How can one small protein suit a surface where histidines, arginines and oily side chains sit close together? Histidines offer directional hydrogen bonds, arginines invite negative charge, and nonpolar patches call for a close fit. Such a site, on a DinB family protein from Flavobacteriaceae, faced an 87-residue minibinder. All structures and outcomes here were predicted from models of the complex, not measured.

The target sequence, possibly one domain of the protein: MIKETITANFQQLKDILYQLSDEQLSRKLPVLNYSTIGMHIRHIIEFYCCLMESRTTGRVDYDSRKRDIELETRSRKCIAVLDDILDFIATNSQDFPINLKADYSLKKEDPIILSTTFYRELLYNIEHTVHHMAIIKIGIGELNDAAIRIDENFGVAVSTIRNKTICAQ

The starting binder: GRRRRARRAIRLMRELAEELGYDDEDFDDLLDFLDDNVDDVDDDDFKRRLIHAIASIASFAFEFDDDRDFREYPGFHELFDLFQALS

Here is the predicted structure of the unmutated complex.
Amino acid sequence: MIKETITANFQQLKDILYQLSDEQLSRKLPVLNYSTIGMHIRHIIEFYCCLMESRTTGRVDYDSRKRDIELETRSRKCIAVLDDILDFIATNSQDFPINLKADYSLKKEDPIILSTTFYRELLYNIEHTVHHMAIIKIGIGELNDAAIRIDENFGVAVSTIRNKTICAQ
Amino acid sequence: GRRRRARRAIRLMRELAEELGYDDEDFDDLLDFLDDNVDDVDDDDFKRRLIHAIASIASFAFEFDDDRDFREYPGFHELFDLFQALS
Repeated sequence: MIKETITANFQQLKDILYQLSDEQLSRKLPVLNYSTIGMHIRHIIEFYCCLMESRTTGRVDYDSRKRDIELETRSRKCIAVLDDILDFIATNSQDFPINLKADYSLKKEDPIILSTTFYRELLYNIEHTVHHMAIIKIGIGELNDAAIRIDENFGVAVSTIRNKTICAQ
Repeated sequence: GRRRRARRAIRLMRELAEELGYDDEDFDDLLDFLDDNVDDVDDDDFKRRLIHAIASIASFAFEFDDDRDFREYPGFHELFDLFQALS
């Protein structure tokens, strides 16, 4: 379930990345407050990479994650790292404990340490990915490129699809 | 129903913008338009504008090159849940 969901989401991301030029990936878009599609993809990828490092460190701190500009400017680099993440998830079939450092304050002056697990953080990253994908879909529409094909459920959570069905009754 | 959810989404966006210090005249005008036209919540134009407002503040809030990510903020999470339910 978790791994299959991540694989499906990453396939949708790769399908878009194969269709985008590096210029389109890096294009600043007014609808995204002048951020880029690439910035949203990099944010997804770097959160997963941060989580992967926890296997050896026992800790995850998404706020202190390593940043790599090529992950927002180079479609092929994004695809390669997405595949590396899938390989990691496939080879780490067992859950393991992690400490999460988080800070909800605006000034980053009130950090807390929470006990969590690899699987719990994978669930968080699924939701995180879906939120960015919804915004990426809006960005792709702003490119106004009729050659780009995007799945209608790109960036739509399964729970949201179920709720729309229930509410329509 | 949907109108109440839209009003709550608009309120959450105003609160988040104030908290973030997001001072953008076009964004403020967009929220005013949505607030004034909430009765049209089922119209495609209203939905598109609501989606674009959320995309704008969410992109600002993500702080891509800063150590801050307001996605962990409970109000932001609720805003996205409302967005998914309305779209």

The binder met the target mainly through helices 3 and 4 and the loop between them. Each trial altered the best design so far. Swapped residues are always the binder's, and the partners they touch are the target's.

The first trial, D69R, changed loop residue Asp69, which only grazed Phe47 and Asp63. The variant was predicted to bind more weakly. Arg69 lay against Leu106, the pose shifted, and the binder's Phe64 left Ser35, Met39 and His40. Reversing the charge may have displaced the loop, and the starting design was kept.

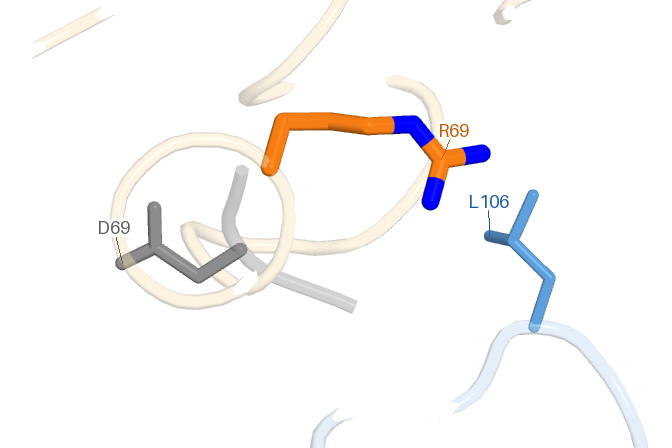
D69R near target Leu106, with the old binder overlaid on the new pose, the old side chain gray, the new one orange and target residues blue. Dashes in these pictures mark polar contacts in a single prediction; the text counts only contacts that most of the models share.

F62M/R71E replaced Phe62 of helix 3, which rested on His40, His132 and Ile135, and loop residue Arg71, which touched Tyr124. This design was predicted to bind much more tightly, and both swaps were carried forward. Met62 settled among Met39, His40, His43 and His132, while Glu71 met His128 and hydrogen-bonded to His131. A flexible methionine may fit between histidines better than a rigid ring, and a carboxylate can accept their hydrogen bonds, but neither swap was tested alone.

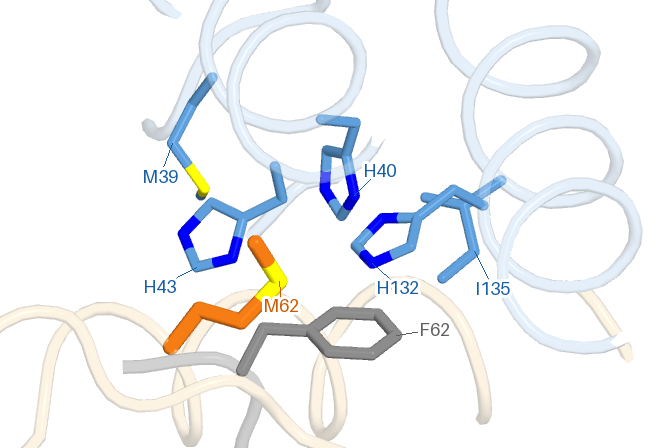
F62M with target Met39, His40, His43, His132 and Ile135.

In E19L/F80A, the outgoing Glu19 of helix 1 had brushed Leu106, and Phe80 of helix 4 had covered His131 and Ile135. Predicted binding was much weaker. Leu19 made fuller contact with Leu106, but Ala80 reached only His131. Removing the ring probably cost more packing than the leucine supplied.

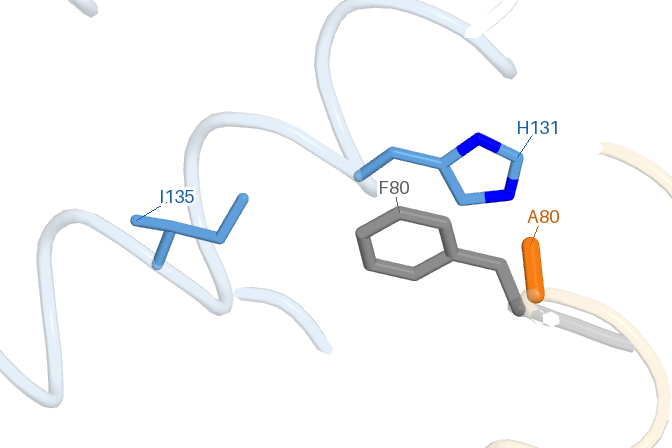
F80A with target His131 and Ile135.

D69E lengthened Asp69, which in the best design so far hydrogen-bonded to His43, His128 and His132 and leaned on Phe47. The variant was predicted to bind much more weakly. Glu69 kept those bonds, but the binder's Asp67 lost its links to Arg42 and His43. The extra methylene may have forced the loop to adjust, a reminder that preserving charge does not preserve geometry.

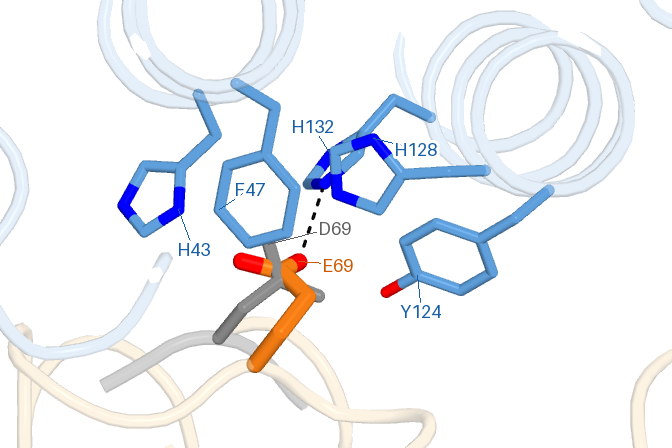
D69E with target His43, Phe47, Tyr124, His128 and His132.

A58V/D67N altered Ala58 of helix 3, at the edge of Ile135, and loop residue Asp67, which formed salt bridges with Arg42 and Arg65 and a hydrogen bond with His43. Much weaker binding was predicted. Val58 added little contact, and Asn67 only skimmed the target around Asp63 and Arg65. Neutralizing an acid beside arginines was the likelier cause, although the binder's Asp66 took over those salt bridges.

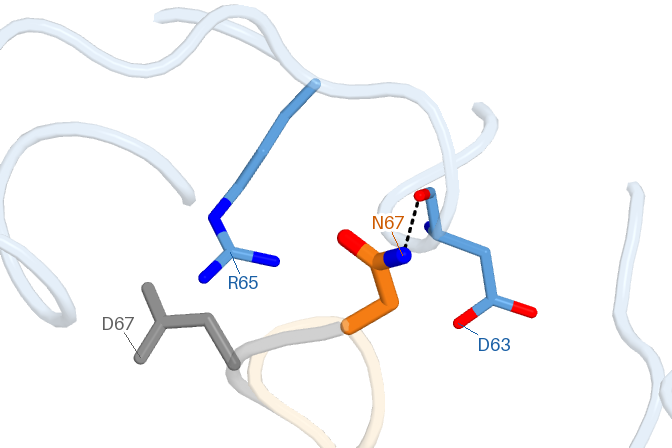
D67N near target Asp63 and Arg65, with the old binder overlaid on the new pose.

The swap S56N concerned Ser56 of helix 3, which scarcely reached Val31 and Asn33. The result was predicted to bind more tightly and became the best design so far. Asn56 hydrogen-bonded to the backbone of Pro30 and Val31 and rested against Asn33. Its longer amide side chain apparently bridged a gap to this target loop that serine could not.

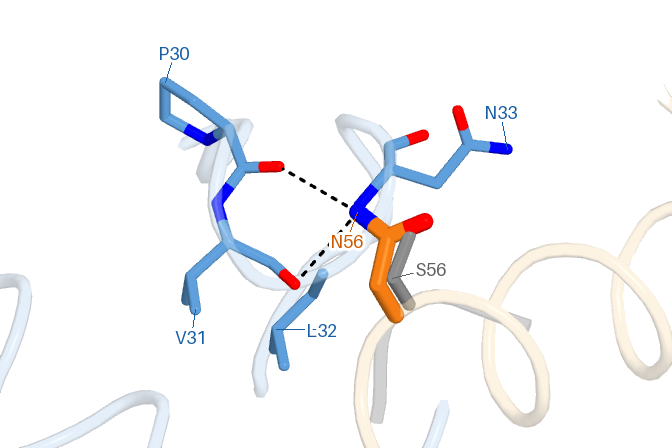
S56N with target Pro30, Val31, Leu32 and Asn33.

Next came E63Y/F80V. Glu63 of helix 3 had lain against Ser35 and Met39, and Phe80 against His131 and Ala134. The design was predicted to bind much more weakly. Tyr63 retained only Ser35 and Val80 only His131, while the binder's Asn56 lost its bonds to the target backbone. Poorer packing on either helix could have been responsible.

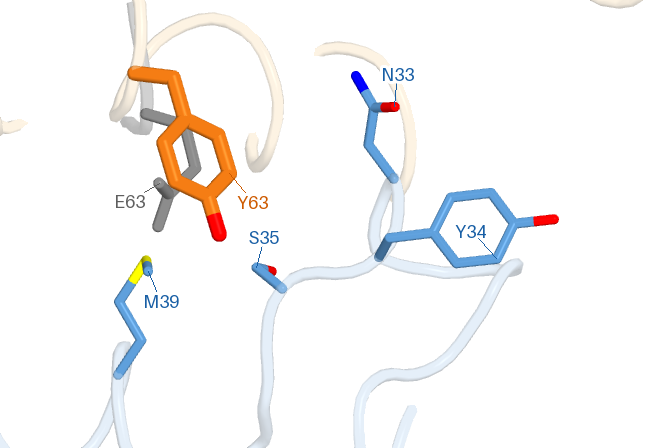
E63Y with target Asn33, Tyr34, Ser35 and Met39.

A58V/Q84M changed Ala58, still on the fringe of Ile135, and Gln84 of helix 4, which touched Val156 and hydrogen-bonded to the backbone of Gly155 and Ala157. Predicted binding weakened sharply. Val58 now pressed on Ile135, but Met84 made only glancing contacts. Methionine cannot reproduce an amide's hydrogen bonds, which plausibly explains the loss, though valine, present in both this and an earlier weaker variant, may have contributed.

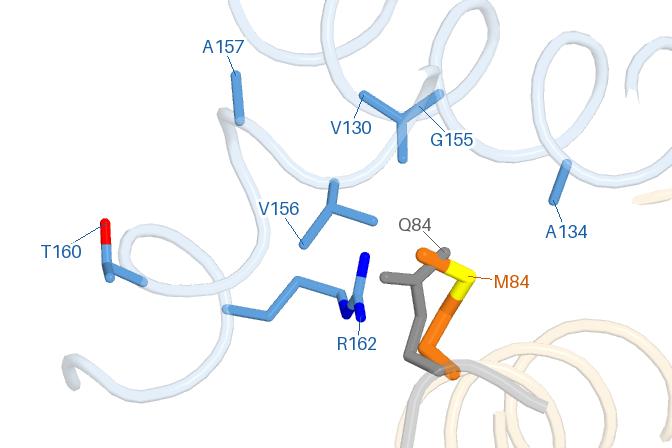
Q84M with target residues including Gly155, Val156, Ala157 and Thr160.

R68E/F80L took loop residue Arg68, which hydrogen-bonded to the backbone of Asp103 and Ser105 and lay along Lys108, together with Phe80 on His131 and Ala134. The variant was predicted to bind more weakly. Glu68 gave up those bonds and sat near the negatively charged Asp63, while Leu80 kept only His131. Both repulsion and reduced packing may have mattered.

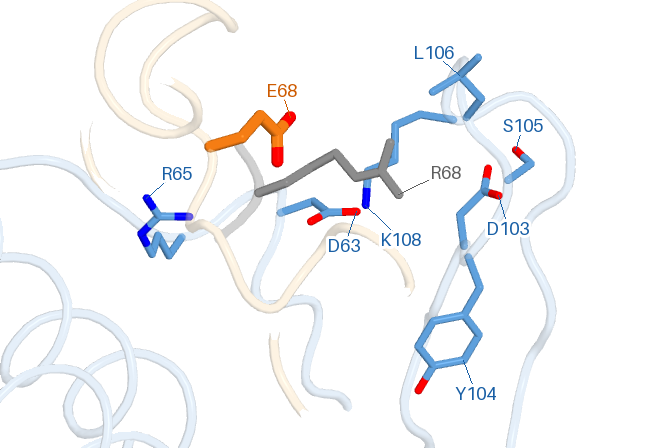
R68E with target residues including Asp63, Asp103, Ser105 and Lys108.

D66W/F80T paired another swap of Phe80 with one of loop residue Asp66, which formed salt bridges with Arg42 and Arg67 and hydrogen-bonded to His43. The prediction was for much weaker binding. Trp66 lay on Leu106 instead, and Thr80 hydrogen-bonded to His131 but lost Ala134. These new contacts presumably could not replace the charge pairing and the aromatic surface.

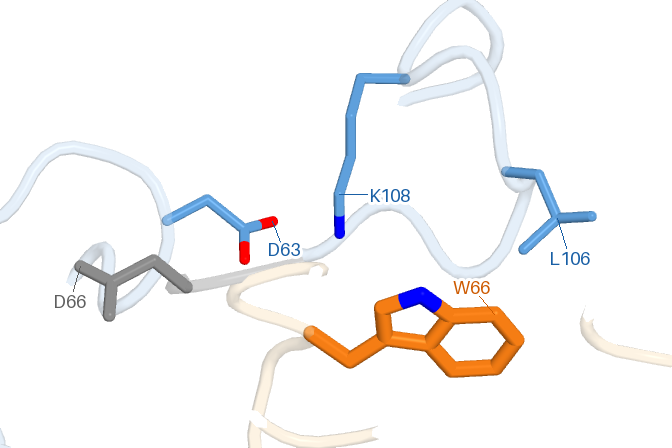
D66W near target Asp63, Leu106 and Lys108, with the old binder overlaid on the new pose.

Before I51G/E72H, Ile51 of helix 3 rested on Ile138, and loop residue Glu72 touched Tyr104 close to the like-charged Asp63. The new design was predicted to bind more tightly, and both swaps stayed. Gly51 hardly reached Ile138, whereas His72 kept Tyr104 and hydrogen-bonded to the backbone of Asp103. Trading repulsion for a hydrogen bond seems the likelier benefit, but the glycine's effect was not isolated.

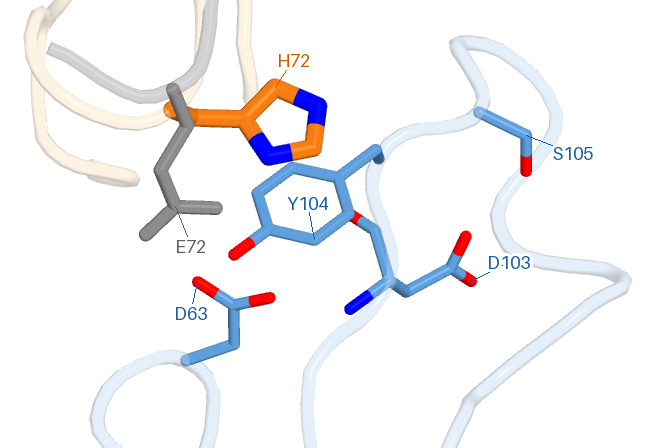
E72H with target Asp63, Asp103, Tyr104 and Ser105.

M62F/D69T changed Met62, nestled among Met39, His40, His43 and His132, and Asp69, bonded to His43, His128 and His132. This combination was predicted to bind more weakly. Phe62 touched only His40 and His132, and Thr69 made none of the aspartate's hydrogen bonds. Both replacements appeared to suit the histidine cluster less well.

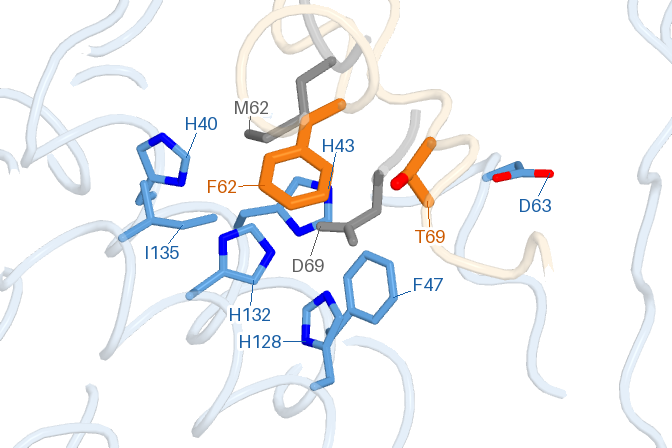
M62F/D69T with target residues including His40, His43, His128 and His132.

M62Y/D67T altered the same methionine along with Asp67, by then paired with Arg42, Arg65 and Arg67. Predicted binding was far weaker. Tyr62 kept His43 and His132 but lost Met39 and His40, and Thr67 made only faint contacts. As with asparagine, a neutral residue at binder position 67 probably served the arginines poorly, and the rigid ring may have added to the cost.

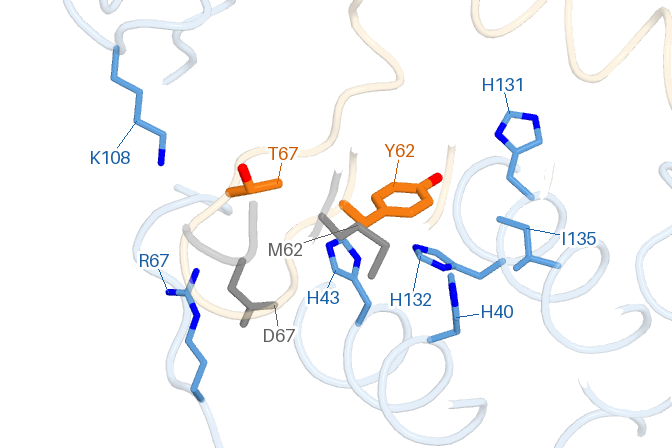
M62Y/D67T with target residues including His40, His43, Arg67 and His132.

A55F/H77Q replaced Ala55 of helix 3, which sat against Ile135 and Ile138, and His77 of helix 4, which lightly touched Glu127 and His131. The variant was predicted to bind much more weakly. It could not be placed reliably on the target, so no contacts explain the result. One possibility is that a phenyl ring did not fit where a methyl group had.

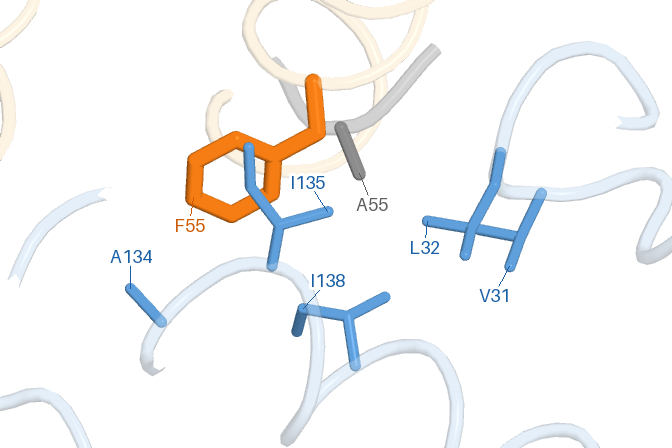
A55F with target Val31, Leu32, Ala134, Ile135 and Ile138.

G51R/E63H changed Gly51, just within reach of Ile138, and Glu63, which lay on Met39. Weaker binding was predicted. Yet Arg51 packed against Ile138, and His63 touched Ser35 and Met39 and hydrogen-bonded to the backbone of Asn33. These contacts do not account for the outcome, showing that a busier interface need not be a better one.

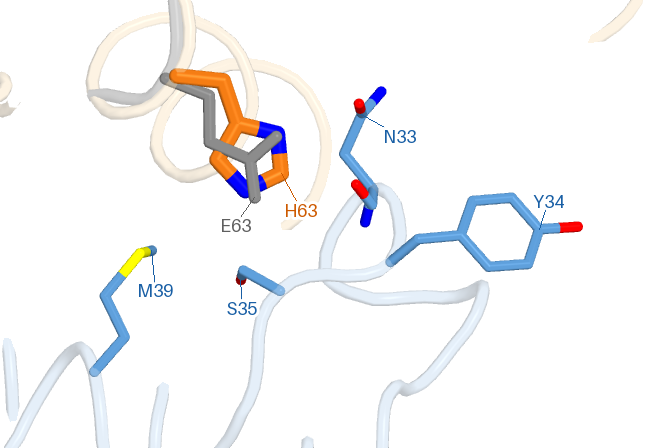
E63H with target Asn33, Tyr34, Ser35 and Met39.

N56K/E63L replaced Asn56, bonded to the backbone of Pro30 and Val31, and Glu63 on Met39. The design was predicted to bind more tightly, and both swaps were kept. Lys56 preserved those bonds and added packing against Val31, while Leu63 stayed on Met39. Lysine's long hydrocarbon stem may suit valine, and leucine is easier than a carboxylate to bury against methionine, so either could have helped.

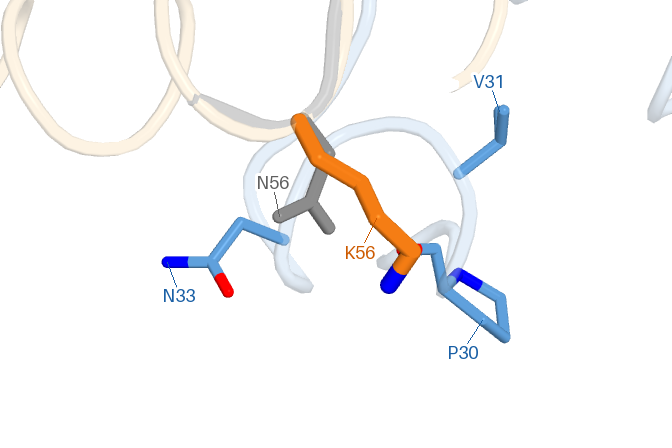
N56K with target Pro30, Val31 and Asn33.

That design, carrying I51G/S56K/F62M/E63L/R71E/E72H, was the best overall and was predicted to bind much more tightly than the start.

Its sequence: GRRRRARRAIRLMRELAEELGYDDEDFDDLLDFLDDNVDDVDDDDFKRRLGHAIAKIASFAMLFDDDRDFEHYPGFHELFDLFQALS

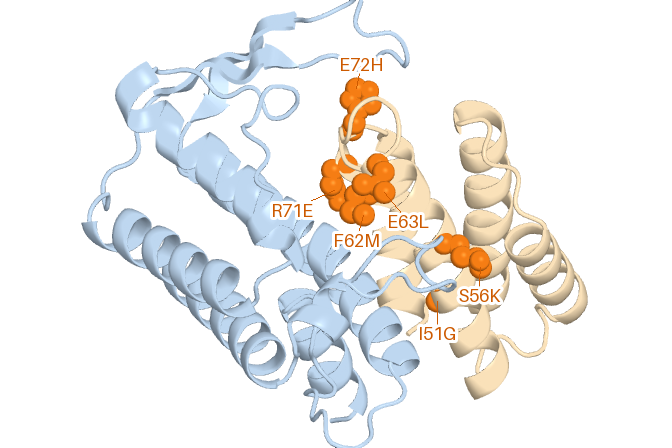
The final complex, with the target pale blue, the binder pale orange and side chains that differ from the start as orange spheres.

For this target, the predictions favored an acidic binder loop facing the arginines and histidines. Asp67 paired with the arginines, supported by Asp66, while Asp69 and Glu71 bonded to the histidines, with length as well as charge mattering at position 69. Near the target's Asp63 the preference reversed, favoring binder Arg68 and His72 over acids.

On binder helix 3, the favored designs had a small Ala55, a side chain at 56 able to reach and hydrogen-bond to the target backbone, a flexible Met62 and a nonpolar Leu63. On helix 4 they kept the ring of Phe80 and the amide of Gln84. Since most swaps came in pairs, these assignments remain inferences, but the predictions argued against neutralizing the loop aspartates, shrinking Phe80, or placing aromatic rings at binder positions 55, 62 and 63.